# Shaping a minibinder for a Toprim domain-containing protein

The target, a Toprim domain-containing protein from Bacillota (possibly just one domain of it): MRGSDKRYAFSLPANGDNTELHLFESAIDLLSYCTLAQLQGKDWRQVHLLSLAGIHGPAADKDESAIPVALLSYLNCYPQIQRLALHLDNDEPGRLAAAMIQQQLGQTYSTVNAPPARKDVNDDLMVYRKQREAASR

The starting minibinder, 72 residues long: ESLTKEEVEERIEEVREYVKEIMKQVGESLSKLYKDGDDEEEAEEQLELSQEILDEYLERAEEKIRKLAKKR

Predicted complex (target, then binder):
Amino acid sequence: MRGSDKRYAFSLPANGDNTELHLFESAIDLLSYCTLAQLQGKDWRQVHLLSLAGIHGPAADKDESAIPVALLSYLNCYPQIQRLALHLDNDEPGRLAAAMIQQQLGQTYSTVNAPPARKDVNDDLMVYRKQREAASR
Amino acid sequence: ESLTKEEVEERIEEVREYVKEIMKQVGESLSKLYKDGDDEEEAEEQLELSQEILDEYLERAEEKIRKLAKKR
């Protein structure tokens, strides 16, 4: 019952003047992405990472036709950002939110829709670990 | 925006509770996917990285909040 969700959206700024922002539906997805990147030998500190939802569910924005406040606030704080990678959940609400972001921001930013293969990034991490385990022996 | 010392401490506590909730959910997610002790190394790695990231986030958030304290 706390009204602090929008002021404390979870984010990790990139090192230096990097221009790429990766968007996730939840903090768990963002953290799973970092783990996945590390396992793949990629440096997740080279990009901006932002969770659009609060800790639980879709509480960040109920109006699917509007750009989430957390995203607009972040872009205002980091005007060097030029590229957006969208990793929202692979379900109807996530696909609609991603499409809306691309439609409304795609004239200003280079946008790429990169949804997870399964429902969310955390599920993709779990599948990756199991596949890597099987492949290693 | 300018905050009293009490308001600074209250906001820091809110962020700490937020971080605790995120770590709780990470742990619950891992418990559902890793059931046999054989997966504990992967779970430990994800927990350790998540904790490191959240500690860095918390430090950054506390610094920002303390800068909102009333200046001399």

The target site combines a loop bearing Y8, F10 and L12, a helical surface around I28, L31 and W44, and a helix bearing M126, R129 and E133. The binder lays two helices across it. All structures and binding outcomes here come from computation, and none is measured. Each variant is built on the best design so far, the current lead, and compared with it.

## Along the first helix

Binder V26 rests against target I28. Is the V26A variant predicted to be better, worse or tied?

Worse. Alanine hardly reaches I28, and binder R60 loses its hydrogen bond to the backbone of target S11. The smaller side chain probably leaves a hydrophobic contact underfilled.

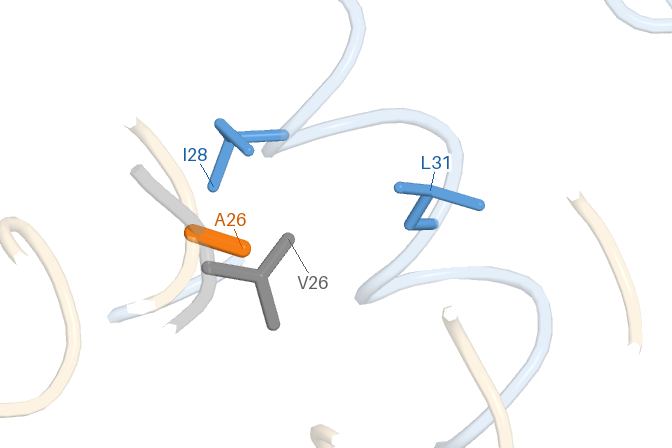
V26A beside target I28 and L31, with the old side chain gray, the new one orange and target residues blue. The close-ups each come from a single predicted structure, whose polar contacts are dashed; the discussion ignores those that don't recur across predictions.

Binder I22 contacts target A27, while binder Y34 touches target M126 and hydrogen-bonds to R129. Are I22W and Y34I together likely to harm binding?

Yes, severe harm is predicted, and no reliable bound arrangement emerges. Tryptophan may be too bulky, and isoleucine cannot replace tyrosine's hydrogen bond, but their effects cannot be separated.

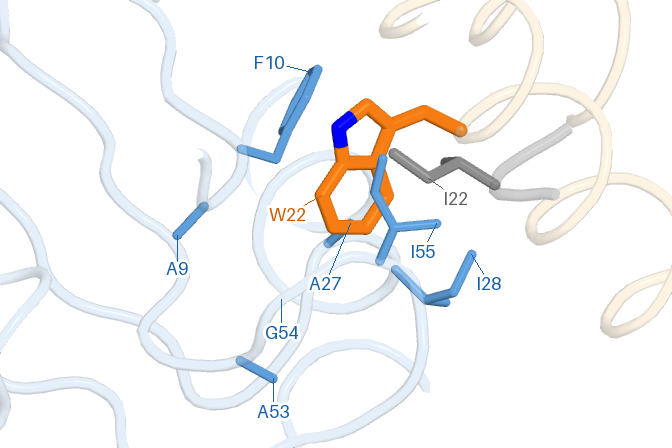
I22W among target A9, F10, A27, I28 and I55.

Binder R11 lies near the similarly positive target R7, and binder E21 has no lasting contact. Would swapping in R11N and E21K be an upgrade?

Yes, a predicted upgrade, and both mutations enter the current lead. N11 touches target M1 and Y8 and hydrogen-bonds to Y8, while binder D36 gains a salt bridge to target K130. Trading repulsion for a hydrogen bond plausibly helps, though K21, still without a steady partner, may also contribute.

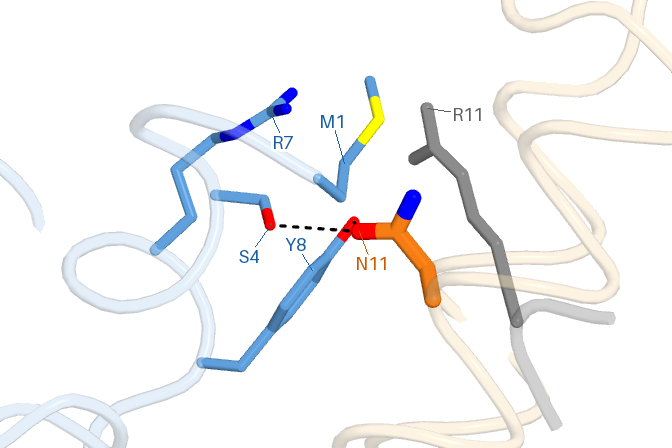
R11N near target M1, S4, R7 and Y8.

Binder Y18 lies against target F10 and I55, and binder I65 against target Y8. Does Y18R with I65V raise, lower or preserve binding?

It lowers predicted binding sharply. R18 only grazes target Y8, A9 and F10, and V65 has no steady contact. Binder N11 also lets go of Y8, and the D36 salt bridge disappears. Both mutations remove hydrophobic surface, which probably loosens the hold on the target loop.

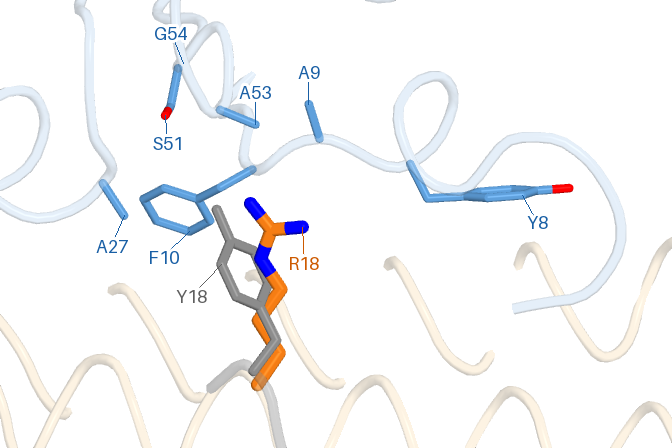
Y18R near target Y8, A9, F10 and A27.

## Facing target L31

Binder S50, on the second helix, touches target L31. Should the S50M variant bind worse than the current lead?

Yes, it is predicted to bind far worse. Methionine contacts target L31 and S32, but the binder shifts. Despite some new contacts, binder V15, S29 and D36 lose their links to target Y8, N122 and K130, respectively. With these neighbors, the longer side chain seems to fit only by displacing the binder.

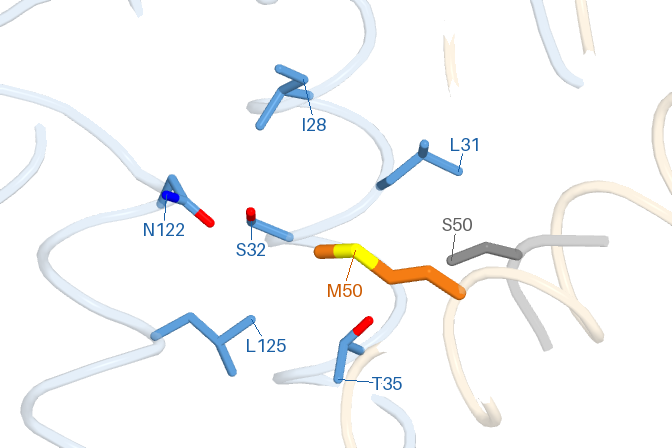
S50M among target I28, L31, S32 and T35.

Binder L54 sits against target F10 and L31. Does L54T make the association less stable?

No, the modelled association becomes more stable, and T54 joins the current lead. Threonine touches the same residues, so the contacts do not explain the gain. A smaller side chain may let the helix settle more comfortably.

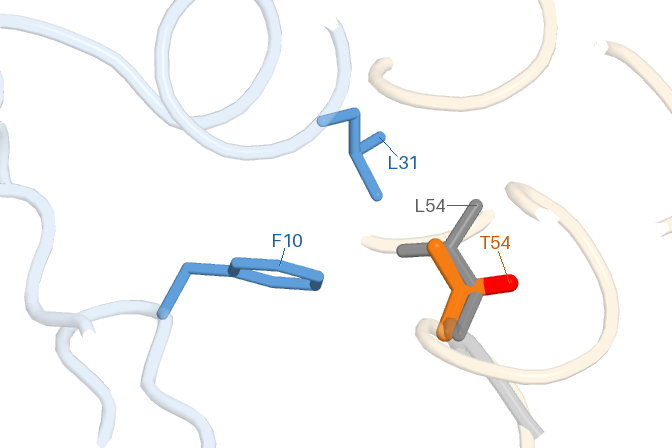
L54T beside target F10 and L31.

## The two ends of the site

Binder L68 just brushes target R7. Does L68R count as better, worse or a tie?

A predicted tie, so it is not kept. Arginine hydrogen-bonds to target Y8 and lies against R7, where repulsion between positive charges may cancel the benefit.

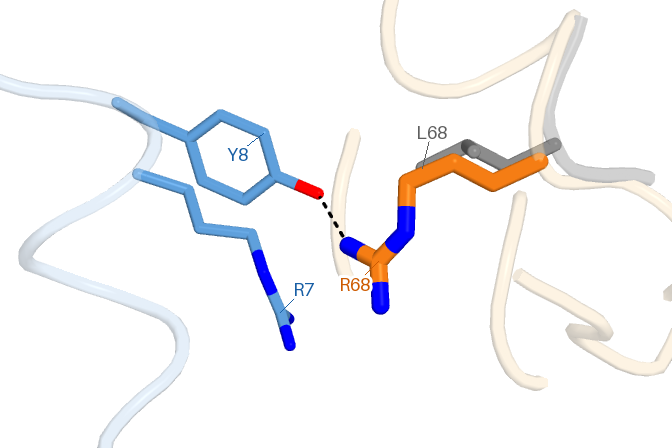
L68R beside target R7 and Y8.

Binder E14 hydrogen-bonds to target S4. Is E14M likely to be harmful?

Yes, in this lead the predicted harm is large. Methionine gives up the bond and touches target M1, while binder Q46 loses its packing against target R129. That distant change suggests an effect on how this particular design sits, beyond the missing bond.

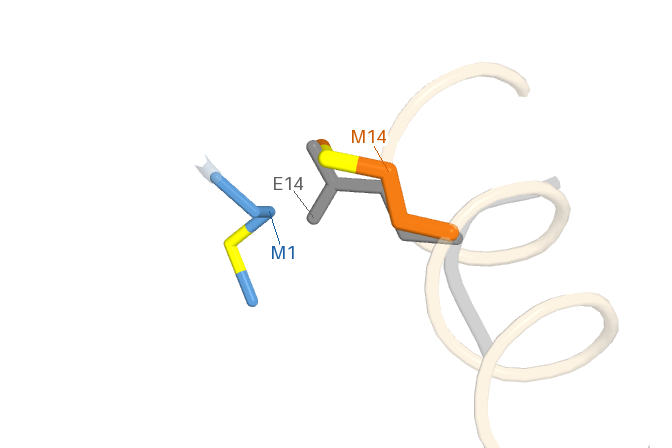
E14M near target M1, with the old binder laid onto the new pose.

Binder K20 has no regular partner, D38 lies near the similarly negative target E133, and Q46 touches target T35 and hydrogen-bonds to R129. Would introducing K20A, D38G and Q46I be an upgrade?

No, it is a steep predicted downgrade, with no dependable placement on the target. Isoleucine cannot make glutamine's hydrogen bond, and glycine may loosen the helix, but no single mutation can be blamed.

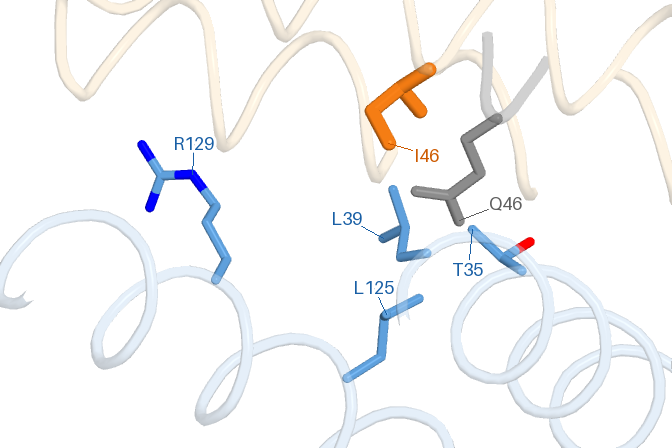
Q46I among target T35, L39, L125 and R129.

## The middle of the second helix

Binder Y57 touches target Y8 and F10 and hydrogen-bonds to the Y8 backbone. Does Y57W raise, lower or preserve binding?

It preserves predicted binding, and the current lead stands. Tryptophan spreads along target Y8 through S11 and bonds to the A9 backbone, while binder R60 loses contact with target L12. One aromatic hydrogen-bond donor apparently substitutes for another.

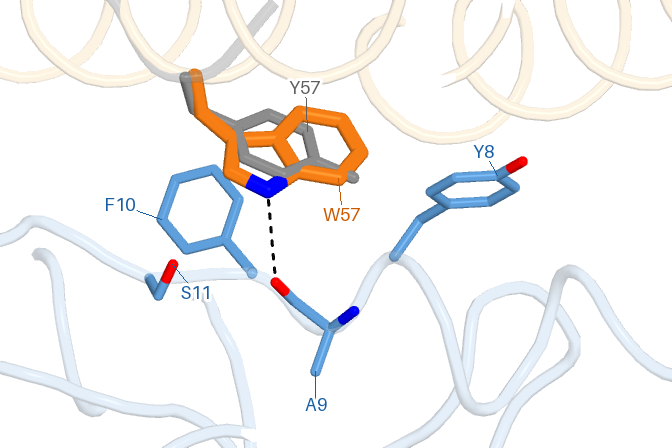
Y57W along target Y8, A9, F10 and S11.

Binder L33 touches target M126 and R129, binder Q46 engages T35 and R129, and binder I53 nestles among target F10, L12, L31, C34 and W44. Should a variant with L33I, Q46I and I53G bind worse than the current lead?

Yes, far worse by prediction, and no trustworthy complex forms. Glycine would empty a hydrophobic pocket and weaken the helix, although losing the Q46 hydrogen bond could matter too.

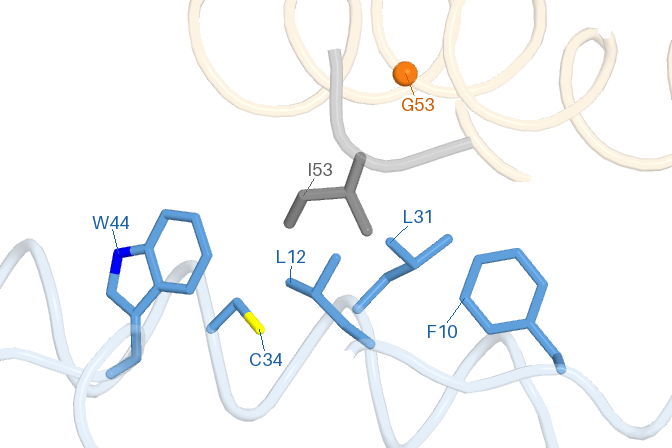
I53G among target F10, L12, L31, C34 and W44, with the variant laid onto the earlier design's pose.

Binder L49 contacts target C34, Q38 and W44, while binder S50 meets target L31 and binder Y57 meets target Y8 and F10. Do L49F, S50M and Y57W together make the association less stable?

No, it is predicted to be more stable, and all three enter the current lead. F49 keeps leucine's partners and adds target T35, M50 rests on L31, and W57 again spans the loop and bonds to the A9 backbone.

Alone, S50M is very damaging in an earlier lead and Y57W is neutral. The new neighbors, including T54, may accommodate methionine, but no variant isolates L49F, so the credit belongs to the combination.

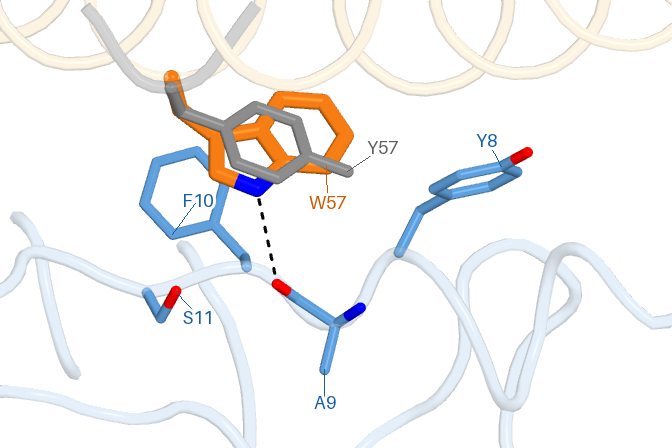
Y57W, one of this variant's mutations, beside target Y8, A9, F10 and S11.

## Between the rim and the central pocket

Binder E14 bonds to target S4 and touches H56, binder S29 hydrogen-bonds to target N122, and binder K32 has no consistent contact. Is the variant with E14M, S29V and K32R better, worse or tied?

Far worse in the prediction. The binder adopts a different pose, with M14 skimming target R132 and neither V29 nor R32 holding a contact. Removing hydrogen bonds at both ends of the site may leave its orientation poorly defined.

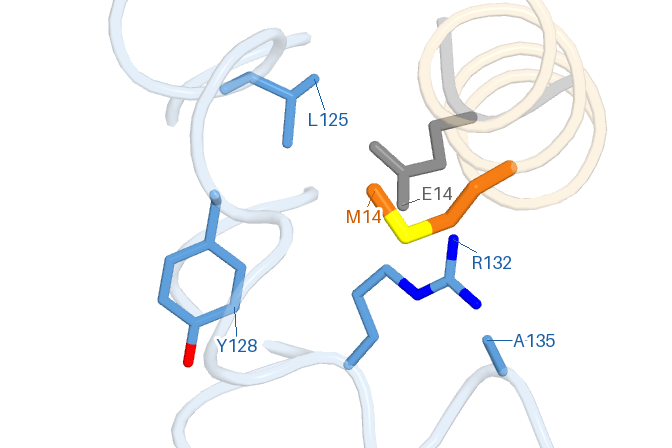
E14M near target L125, Y128, R132 and A135, with the old binder laid onto the new pose.

Binder L33 lies against target M126, R129 and K130. Is L33I likely to hurt binding?

No, it is predicted to be neutral, and L33 stays. Isoleucine keeps M126 and R129 but misses K130, suggesting that either aliphatic side chain suffices. This points toward Q46I or I53G in the earlier loss involving L33I.

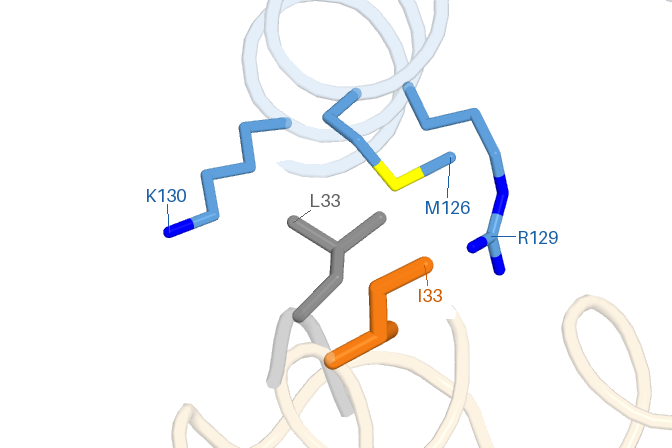
L33I beside target M126, R129 and K130.

Binder M50 touches target L31, and binder I53 fills the space among target L12, L31, C34 and W44. Would swapping in M50P and I53A be an upgrade?

No, a large downgrade is predicted. P50 scarcely meets L31, A53 retains only L12, and binder V26 parts from target I28. Proline probably distorts the helix while alanine underfills the pocket, in unknown proportions.

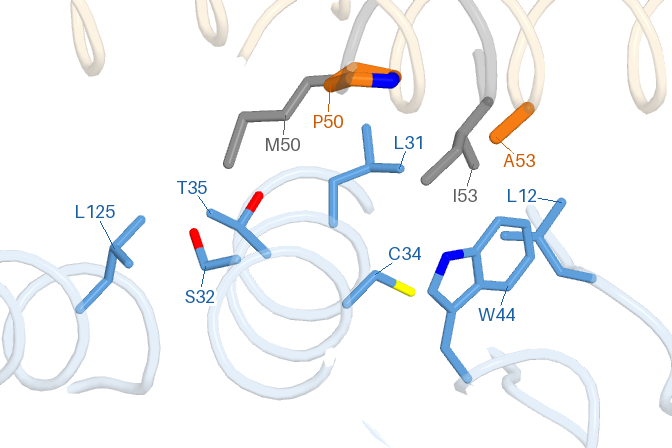
I53A and M50P near target L12, L31, C34 and W44.

## Around the target's N-terminal segment

Binder E14 still bonds to target S4 and touches H56. On the current lead, does E14M alone raise, lower or preserve binding?

It preserves predicted binding and is not adopted. Methionine now settles against target I55, whereas in the earlier lead it meets M1. This hydrophobic contact may offset the lost bond, or the remodelled second helix may hold the binder more steadily.

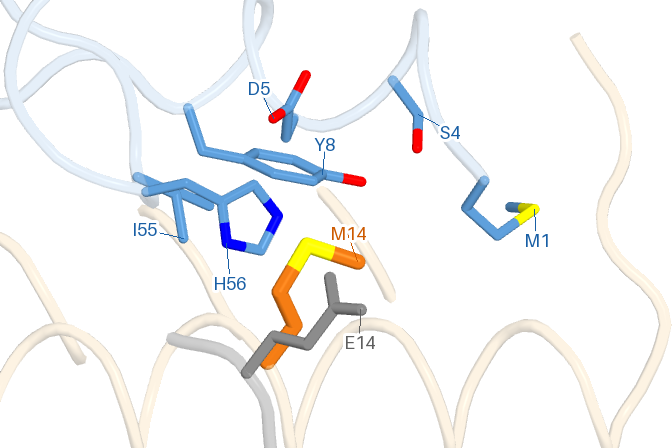
E14M among target M1, S4, Y8, I55 and H56.

Binder L3 grazes target R7, while binder K64 bonds to the R7 backbone and touches target Y8. Should L3F with K64M bind worse than the current lead?

No, predicted binding is about the same, and neither mutation is kept. F3 only brushes Y8, and M64 keeps the Y8 contact without the backbone bond. Binder E14 also loses its bond to target S4, so these peripheral bonds seem dispensable here.

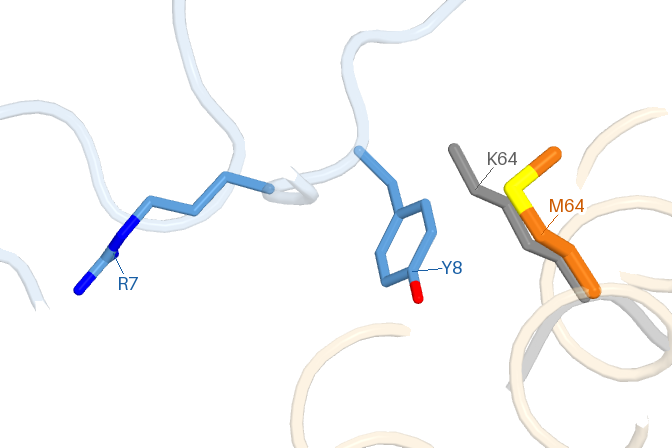
K64M beside target R7 and Y8.

## What this target wants

The best design carries R11N, E21K, L49F, S50M, L54T and Y57W. It is predicted to bind far better than the start, with a confidently modelled interface.

Its sequence: ESLTKEEVEENIEEVREYVKKIMKQVGESLSKLYKDGDDEEEAEEQLEFMQEITDEWLERAEEKIRKLAKKR

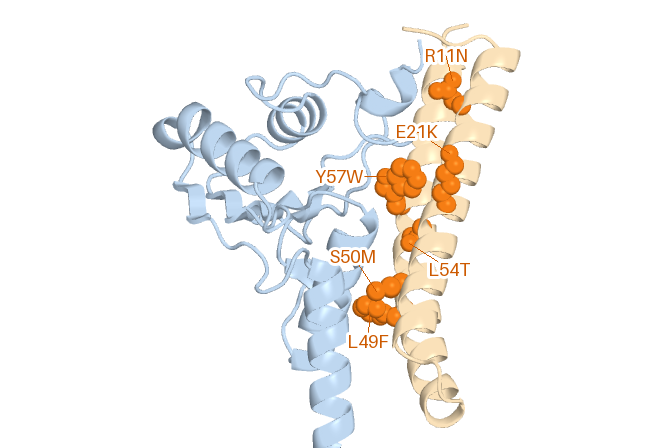
The final complex, with the target pale blue, the binder pale orange and side chains that differ from the start as orange spheres.

The predictions favor a well-filled hydrophobic center. Binder I53 occupies the pocket formed by target L12, L31, C34 and W44, and binder I22 and V26 cover target A27 and I28. Aromatic residues at binder positions 18 and 57 meet target F10, with either tyrosine or tryptophan at 57 bonding to the loop backbone. Threonine is preferred to leucine at 54, and with it in place, F49, M50 and W57 are favored as a set.

Around that center, the predictions favor keeping polar partners: binder N11 for target Y8, binder S29 for target N122, and binder Y34 and Q46 for target R129. This evidence comes from combined mutations. Binder positions 33, 64 and 68 tolerate the substitutions tried.

The predictions argue against shrinking V26 or I53 and against putting glycine or proline in the second helix. They also disfavor variants with arginine at 18 or tryptophan at 22, and show no benefit from arginine beside target R7. Methionine at 14 or 50 fares very differently between leads, so a mutation needs reassessing whenever the surrounding design changes.